# Editing a nanobody against a DUF2237 protein

The target, a DUF2237 domain-containing protein from Planctomycetaceae bacterium TMED10: MAEQKNVLGGPLQVCCTSPMAGYYRDGSCRVAAGMEARNTLCAEVTEDFLEFTRLRGNDLITPNAELDFPGLKPGDRYCLCPRNWNEAFKAGVAPPVVLEATHLDTLESIDLDDLQAHAIDGKANIQ

The starting binder, a nanobody (VHH): QVQLQESGGGLVQAGGSLRLSCAVSGSISSINVMDWYRQAPGKQRELVASLNEGDITFYADSVKGRFTITRDNAKNTVYLQMNSLKPEDTAVYYCHARRIIGPFDYITDEYWGQGTQVTVSS

Here is the predicted structure of the unmutated complex.
Amino acid sequence: MAEQKNVLGGPLQVCCTSPMAGYYRDGSCRVAAGMEARNTLCAEVTEDFLEFTRLRGNDLITPNAELDFPGLKPGDRYCLCPRNWNEAFKAGVAPPVVLEATHLDTLESIDLDDLQAHAIDGKANIQ
Amino acid sequence: QVQLQESGGGLVQAGGSLRLSCAVSGSISSINVMDWYRQAPGKQRELVASLNEGDITFYADSVKGRFTITRDNAKNTVYLQMNSLKPEDTAVYYCHARRIIGPFDYITDEYWGQGTQVTVSS
């Protein structure tokens, strides 16, 4: 597959493999060629975020076997839709962002400064 | 196709109370979330309170314990009870409705009212 870039201009890093994240289900928040960018923002979800976004109609807690989606728990990393993250940001409950695993196309929707203010270390958490 | 009309704003002294109303009309089937937002001069619009179809609520930290969102389905009306008002609550308050069209892709319709001014004097 072609190399895709993160919001820092470097190679897009793996977001999470448990659950397997991303459009291609390879752990990376990749964008498919010719498709609208969707779940491009890698975040470490929190309880407050999960409850908030579920209330708003974005249920990331409930397992969905048809989509091979086991549901998320606080501390999981996952590829989110930038719109859902931004809504949580404006409500004061945005989860931390892993910049190195967040696709460059996220900047079409969200200012880099806002992402950086919520940034966490993208490396060490392969646990 | 969905219309929202706010009422109940006005001038009140600090420590006072107001109740805002949002009358919902038009194609109101399938509205999943009702919200109150506010915007003070020079600030971004912020979510104040949210109520979904399952009666689950959210409140911004700045209003918890003072504000209560409720609804009356018979009147198609959503309320914001605002108690113990402070000068920092001064803002235009907007009613907002959300319909979930595509849950997998999180596709939504969003509807906004015109806003009602709340001014809290010291």

The largely helical site combines hydrophobic target residues (Phe52, Leu55, Ala91, Val93) with charged ones (Arg38, Arg56, Arg83, Glu87). The binder meets it with all three CDR loops and part of its framework. Numbering is sequential along each chain, with no antibody scheme applied. All structures and binding effects here are computed, not measured.

## 1. Asp35Tyr

Problem: Is the nanobody predicted to bind better with Asp35Tyr?

Solution: No, far worse. Asp35 in CDR1 forms a salt bridge with target Arg56, and the variant has no reliable bound arrangement. Losing the charge, adding a bulky ring, or both may be responsible. The starting design remains the running best.

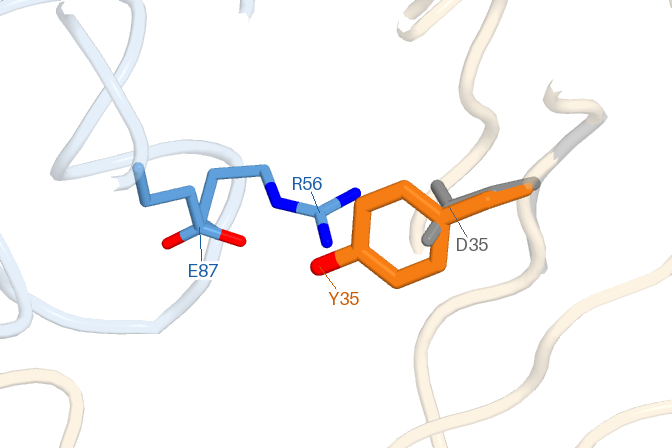
Asp35Tyr overlaid on the earlier pose, with the old side chain gray, the new one orange, and target Arg56 and Glu87 blue. Throughout, dashed lines are the polar contacts of just the one model drawn; some don't hold up in repeat predictions, and the text doesn't count them.

## 2. Arg98Phe

Problem: What happens to predicted affinity when Arg98Phe is introduced?

Solution: It falls sharply, and the edit is dropped. Arg98 in CDR3 pairs with target Glu87 but lies near the like-charged target Arg56. Phenylalanine removes both attraction and repulsion, and the binder's placement becomes uncertain. Its rigid ring may fit poorly here.

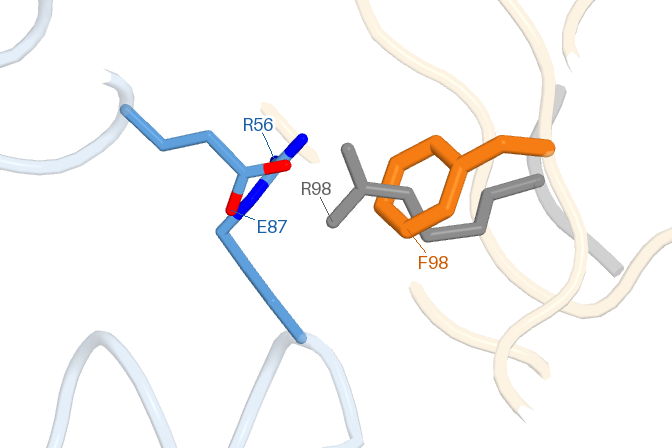
Arg98Phe beside target Arg56 and Glu87.

## 3. Glu110Asp

Problem: Would you expect Glu110Asp to help the binder engage the target?

Solution: Yes, it is predicted to help, and it joins the running best. Glu110 in CDR3 has no lasting target contact, whereas Asp110 forms a salt bridge with target Arg83. Binder Thr108 also comes to rest against that arginine. The shorter side chain probably positions the same charge better.

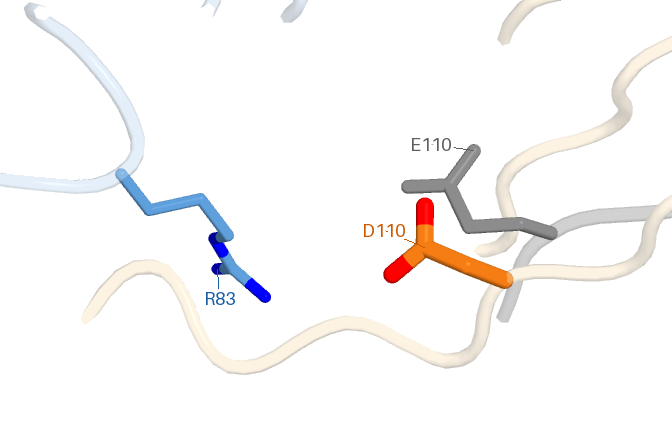
Glu110Asp beside target Arg83.

## 4. Arg98Met

Problem: Briefly: Arg98Met and binding?

Solution: Predicted binding improves, and the edit is kept. Binder Arg98 pairs with target Glu87 but sits near the positive target Arg56 and Arg83. Met98 gives up the salt bridge and lies against Arg56, while binder Tyr106 gains packing and a hydrogen bond with Glu87. A flexible, neutral chain plausibly fills the space without the repulsion.

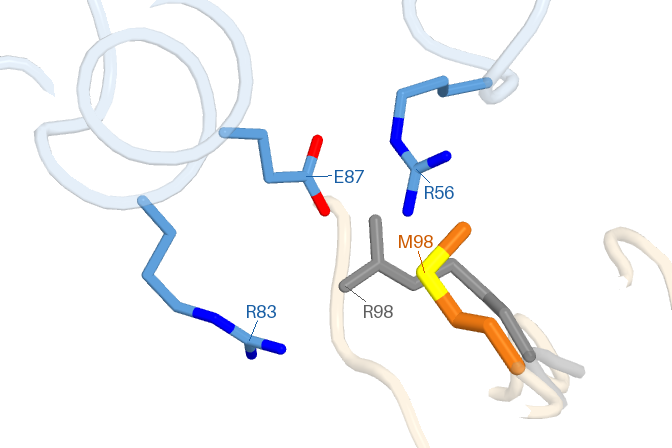
Arg98Met among target Arg56, Arg83 and Glu87.

## 5. Met98Glu

Problem: Is Met98Glu bad news for binding?

Solution: Yes, predicted binding suffers badly, so methionine stays. Binder Met98 leans on target Arg56, but the variant finds no convincing position. Although an acid might seem suited to the nearby arginines, it may be repelled by target Glu87 or be costly to bury.

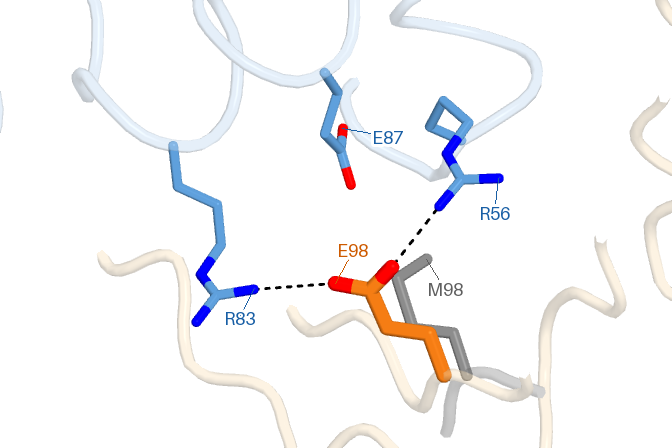
Met98Glu among target Arg56, Arg83 and Glu87.

## 6. Phe58Leu + Tyr106Asp

Problem: Does the modelled binder bind better with Phe58Leu + Tyr106Asp?

Solution: No, far worse, and neither edit is kept. Phe58 in CDR2 covers target Phe52, Ala91 and Val93. Tyr106 in CDR3 hydrogen-bonds to the target's Arg56 backbone and Glu87, and lies against Gly57, Asn58, Asn84 and Glu87. The variant cannot be placed reliably. Losing aromatic packing is a likely cause, but the edits' effects cannot be separated.

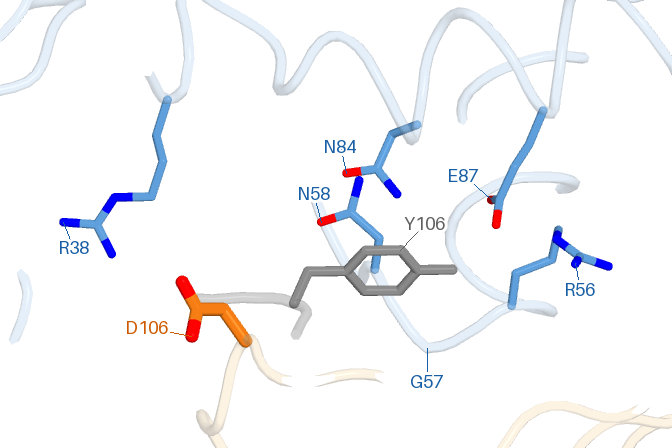
Tyr106Asp overlaid on the earlier pose, near target Arg56, Gly57, Asn58, Asn84 and Glu87.

## 7. Thr57Leu

Problem: What does Thr57Leu do to affinity?

Solution: Computed affinity falls steeply, so threonine stays. Thr57 in CDR2 only grazes target Leu55, yet the variant has no dependable binding position. So slight a contact does not explain the loss. Threonine may help shape the segment carrying binder Ile56 and Phe58.

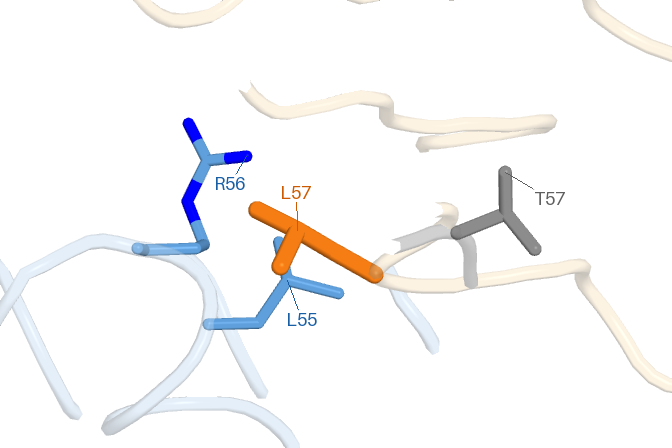
Thr57Leu overlaid on the earlier pose, near target Leu55 and Arg56.

## 8. Asp105Phe

Problem: Should Asp105Phe help the binder engage the target?

Solution: No, predicted engagement is about the same, and the running best stands. Asp105 in CDR3 forms a salt bridge with target Arg38, while Phe105 finds no stable partner. Binder Tyr106 also loses its packing against target Glu87. The bridge appears dispensable, perhaps because water competes for those charges.

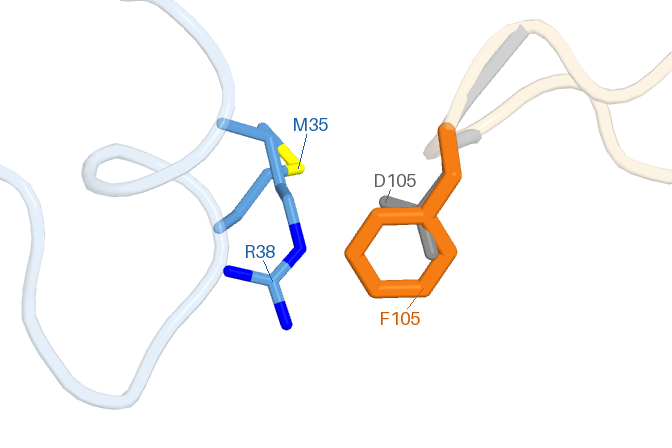
Asp105Phe beside target Met35 and Arg38.

## 9. Met98Phe

Problem: In short, how does Met98Phe affect binding?

Solution: It greatly impairs predicted binding and is discarded. Binder Met98 rests against target Arg56, whereas phenylalanine again leaves the complex ill-defined. With no salt bridge to lose this time, the result suggests that shape matters: a chain that bends may fit where a ring cannot.

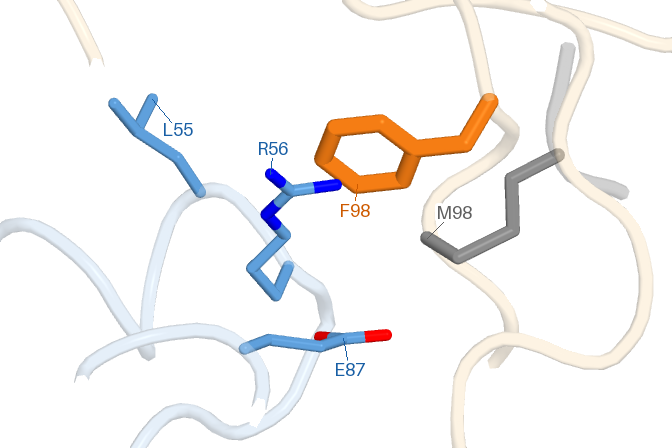
Met98Phe among target Leu55, Arg56 and Glu87.

## 10. Ser50Leu

Problem: Does Ser50Leu spell trouble for binding?

Solution: Yes, modelled binding suffers heavily, so serine stays. Ser50 in CDR2 hydrogen-bonds to target Arg56, and the variant yields no trustworthy complex. Leucine's side chain cannot make that bond and may also crowd the arginine.

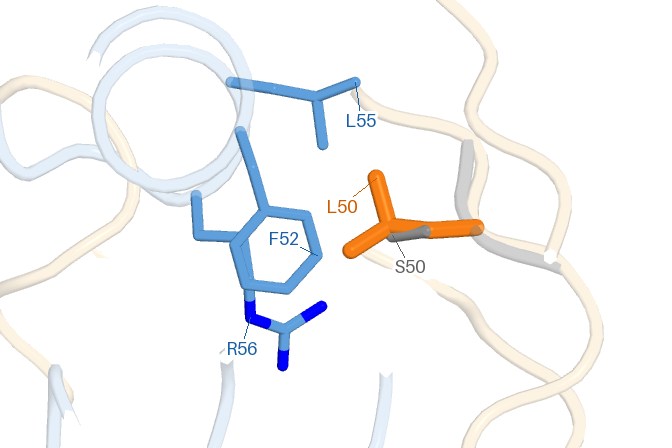
Ser50Leu overlaid on the earlier pose, near target Phe52, Leu55 and Arg56.

## 11. Glu53Lys + Thr108Val

Problem: Is binding expected to be better with Glu53Lys + Thr108Val?

Solution: Yes, better, and both edits enter the running best. Position 53 in CDR2 makes no persistent target contact with either side chain. In CDR3, Thr108 hydrogen-bonds to target Arg83, and the similarly sized Val108 packs against it instead. Binder Tyr106 loses its packing with target Glu87. The gain could reflect nonpolar contact, the altered charge or both, since neither edit is tested alone.

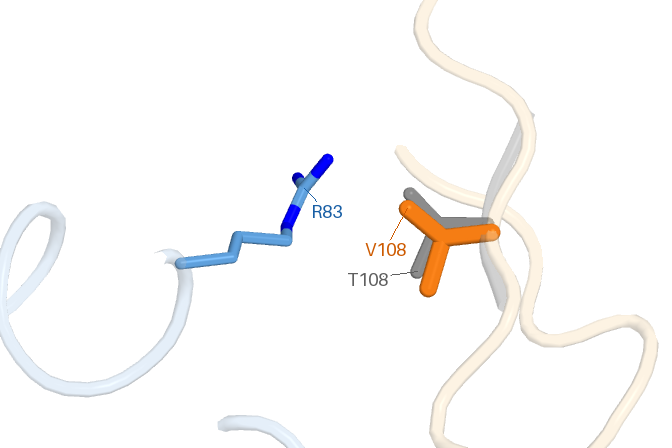
Thr108Val beside target Arg83.

## 12. His96Arg

Problem: How does affinity respond to His96Arg?

Solution: Predicted affinity drops sharply, so histidine stays. His96 in CDR3 only brushes target Arg56 and Arg83. Arg96 gains a salt bridge with target Glu87 but brings positive charge near Arg56. Binder Ile100 gains contact with Arg56, while binder Tyr106 loses its hydrogen bond to that residue's backbone and its packing against target Gly57 and Asn58. Repulsion and the disturbed tyrosine probably outweigh the gains.

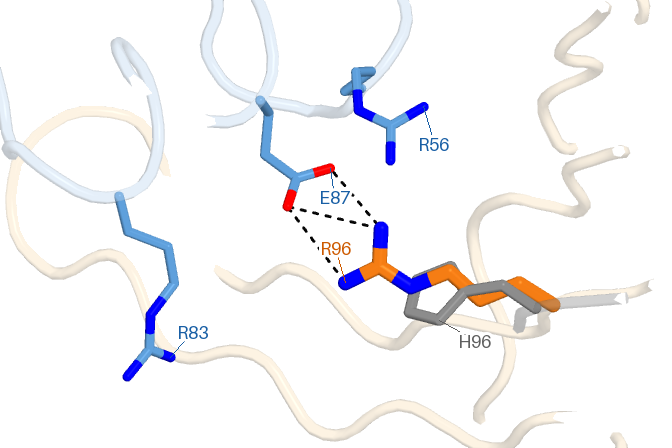
His96Arg among target Arg56, Arg83 and Glu87.

## 13. Val33Tyr + Asp105Asn

Problem: Would you expect Val33Tyr + Asp105Asn to aid engagement?

Solution: No, the pair is predicted to hinder it severely and is dropped. Val33 in CDR1 sits against target Arg56, and binder Asp105 both touches and forms a salt bridge with target Arg38. The variant has no clear bound position. The earlier tolerance of Asp105Phe makes crowding by Tyr33 the likelier cause, though that edit is not isolated.

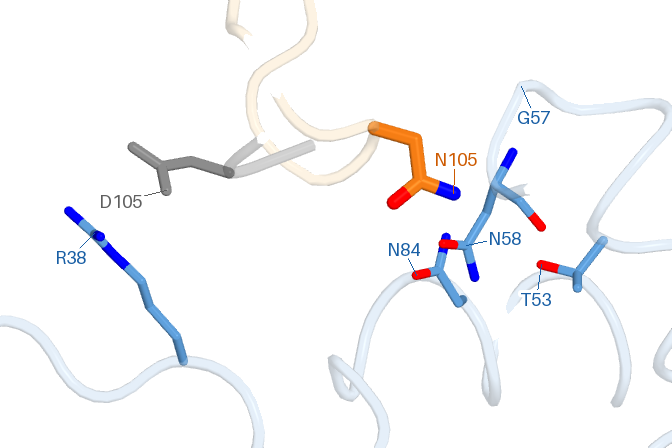
Asp105Asn overlaid on the earlier pose, near target Arg38, Gly57, Asn58 and Asn84.

## 14. His96Asp

Problem: Briefly: His96Asp and binding?

Solution: It impairs predicted binding and is not kept. Binder His96 lightly touches target Arg56 and Arg83, while Asp96 only skims Arg56, forming no salt bridge. Binder Phe104 gains contact with target Leu60 and Phe69. Binder Tyr106 reaches target Cys81 but loses the Arg56 backbone hydrogen bond and Gly57 packing. Either charge at position 96 thus seems to unsettle CDR3.

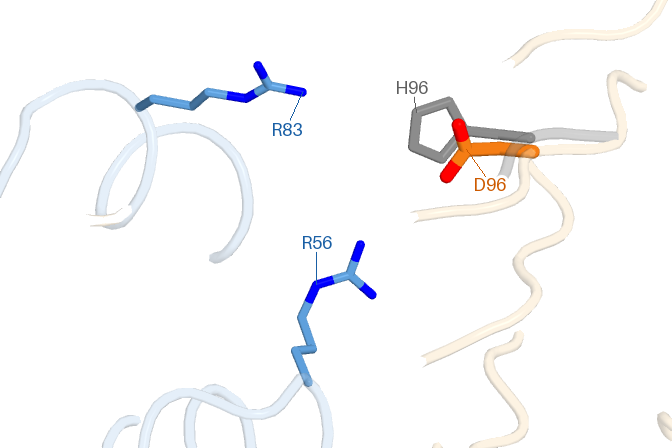
His96Asp beside target Arg56 and Arg83.

## 15. Asp110Tyr

Problem: Is Asp110Tyr bad news for binding?

Solution: Yes, computed binding suffers, so aspartate stays. Binder Tyr110 replaces the salt bridge to target Arg83 with packing and a hydrogen bond, and also hydrogen-bonds to target Glu87. Meanwhile, binder Tyr106 loses its hold on the target's Arg56 backbone, Gly57 and Asn58. The new contacts apparently do not repay those losses.

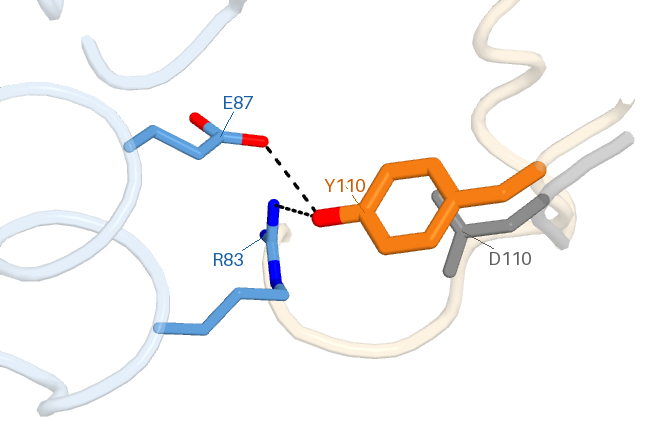
Asp110Tyr beside target Arg83 and Glu87.

## What the target wants from a binder

The best design overall carries Glu53Lys + Arg98Met + Thr108Val + Glu110Asp. Its interface is modelled with confidence, and it is predicted to bind far better than the start.

Its sequence: QVQLQESGGGLVQAGGSLRLSCAVSGSISSINVMDWYRQAPGKQRELVASLNKGDITFYADSVKGRFTITRDNAKNTVYLQMNSLKPEDTAVYYCHAMRIIGPFDYIVDDYWGQGTQVTVSS

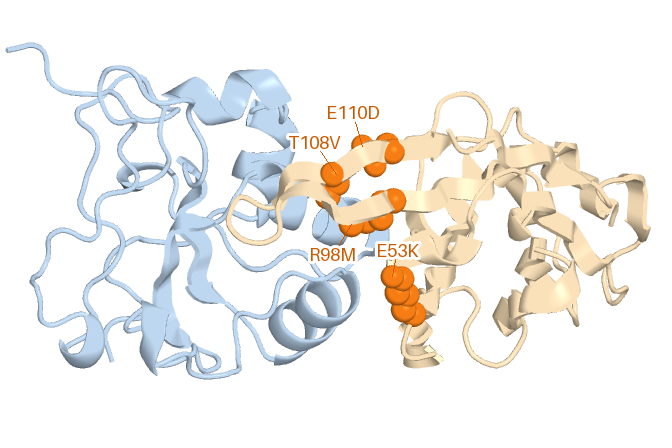
The final complex, with the target pale blue, the binder pale orange and the side chains that differ from the start as orange spheres.

The predictions favor surrounding target Arg56 with compact or flexible binder side chains: acidic Asp35, small polar Ser50, and nonpolar Val33 and Met98. At target Arg83 they favor a short acid, binder Asp110. Binder Val108 packs alongside, though its benefit is seen only together with Lys53.

Binder Leu47 and Phe58 cover the hydrophobic patch around target Phe52 and Ala91, while binder Tyr106 supplies a ring and a hydrogen bond along the target's Arg56 to Asn58 stretch. The salt bridge to target Arg38 appears less important.

The predictions argue against bulky replacements around target Arg56, a charge or phenylalanine ring at binder position 98, and new contacts gained at the cost of Tyr106's bond to the target backbone. They also favor keeping binder Thr57 and His96, however little these touch the target.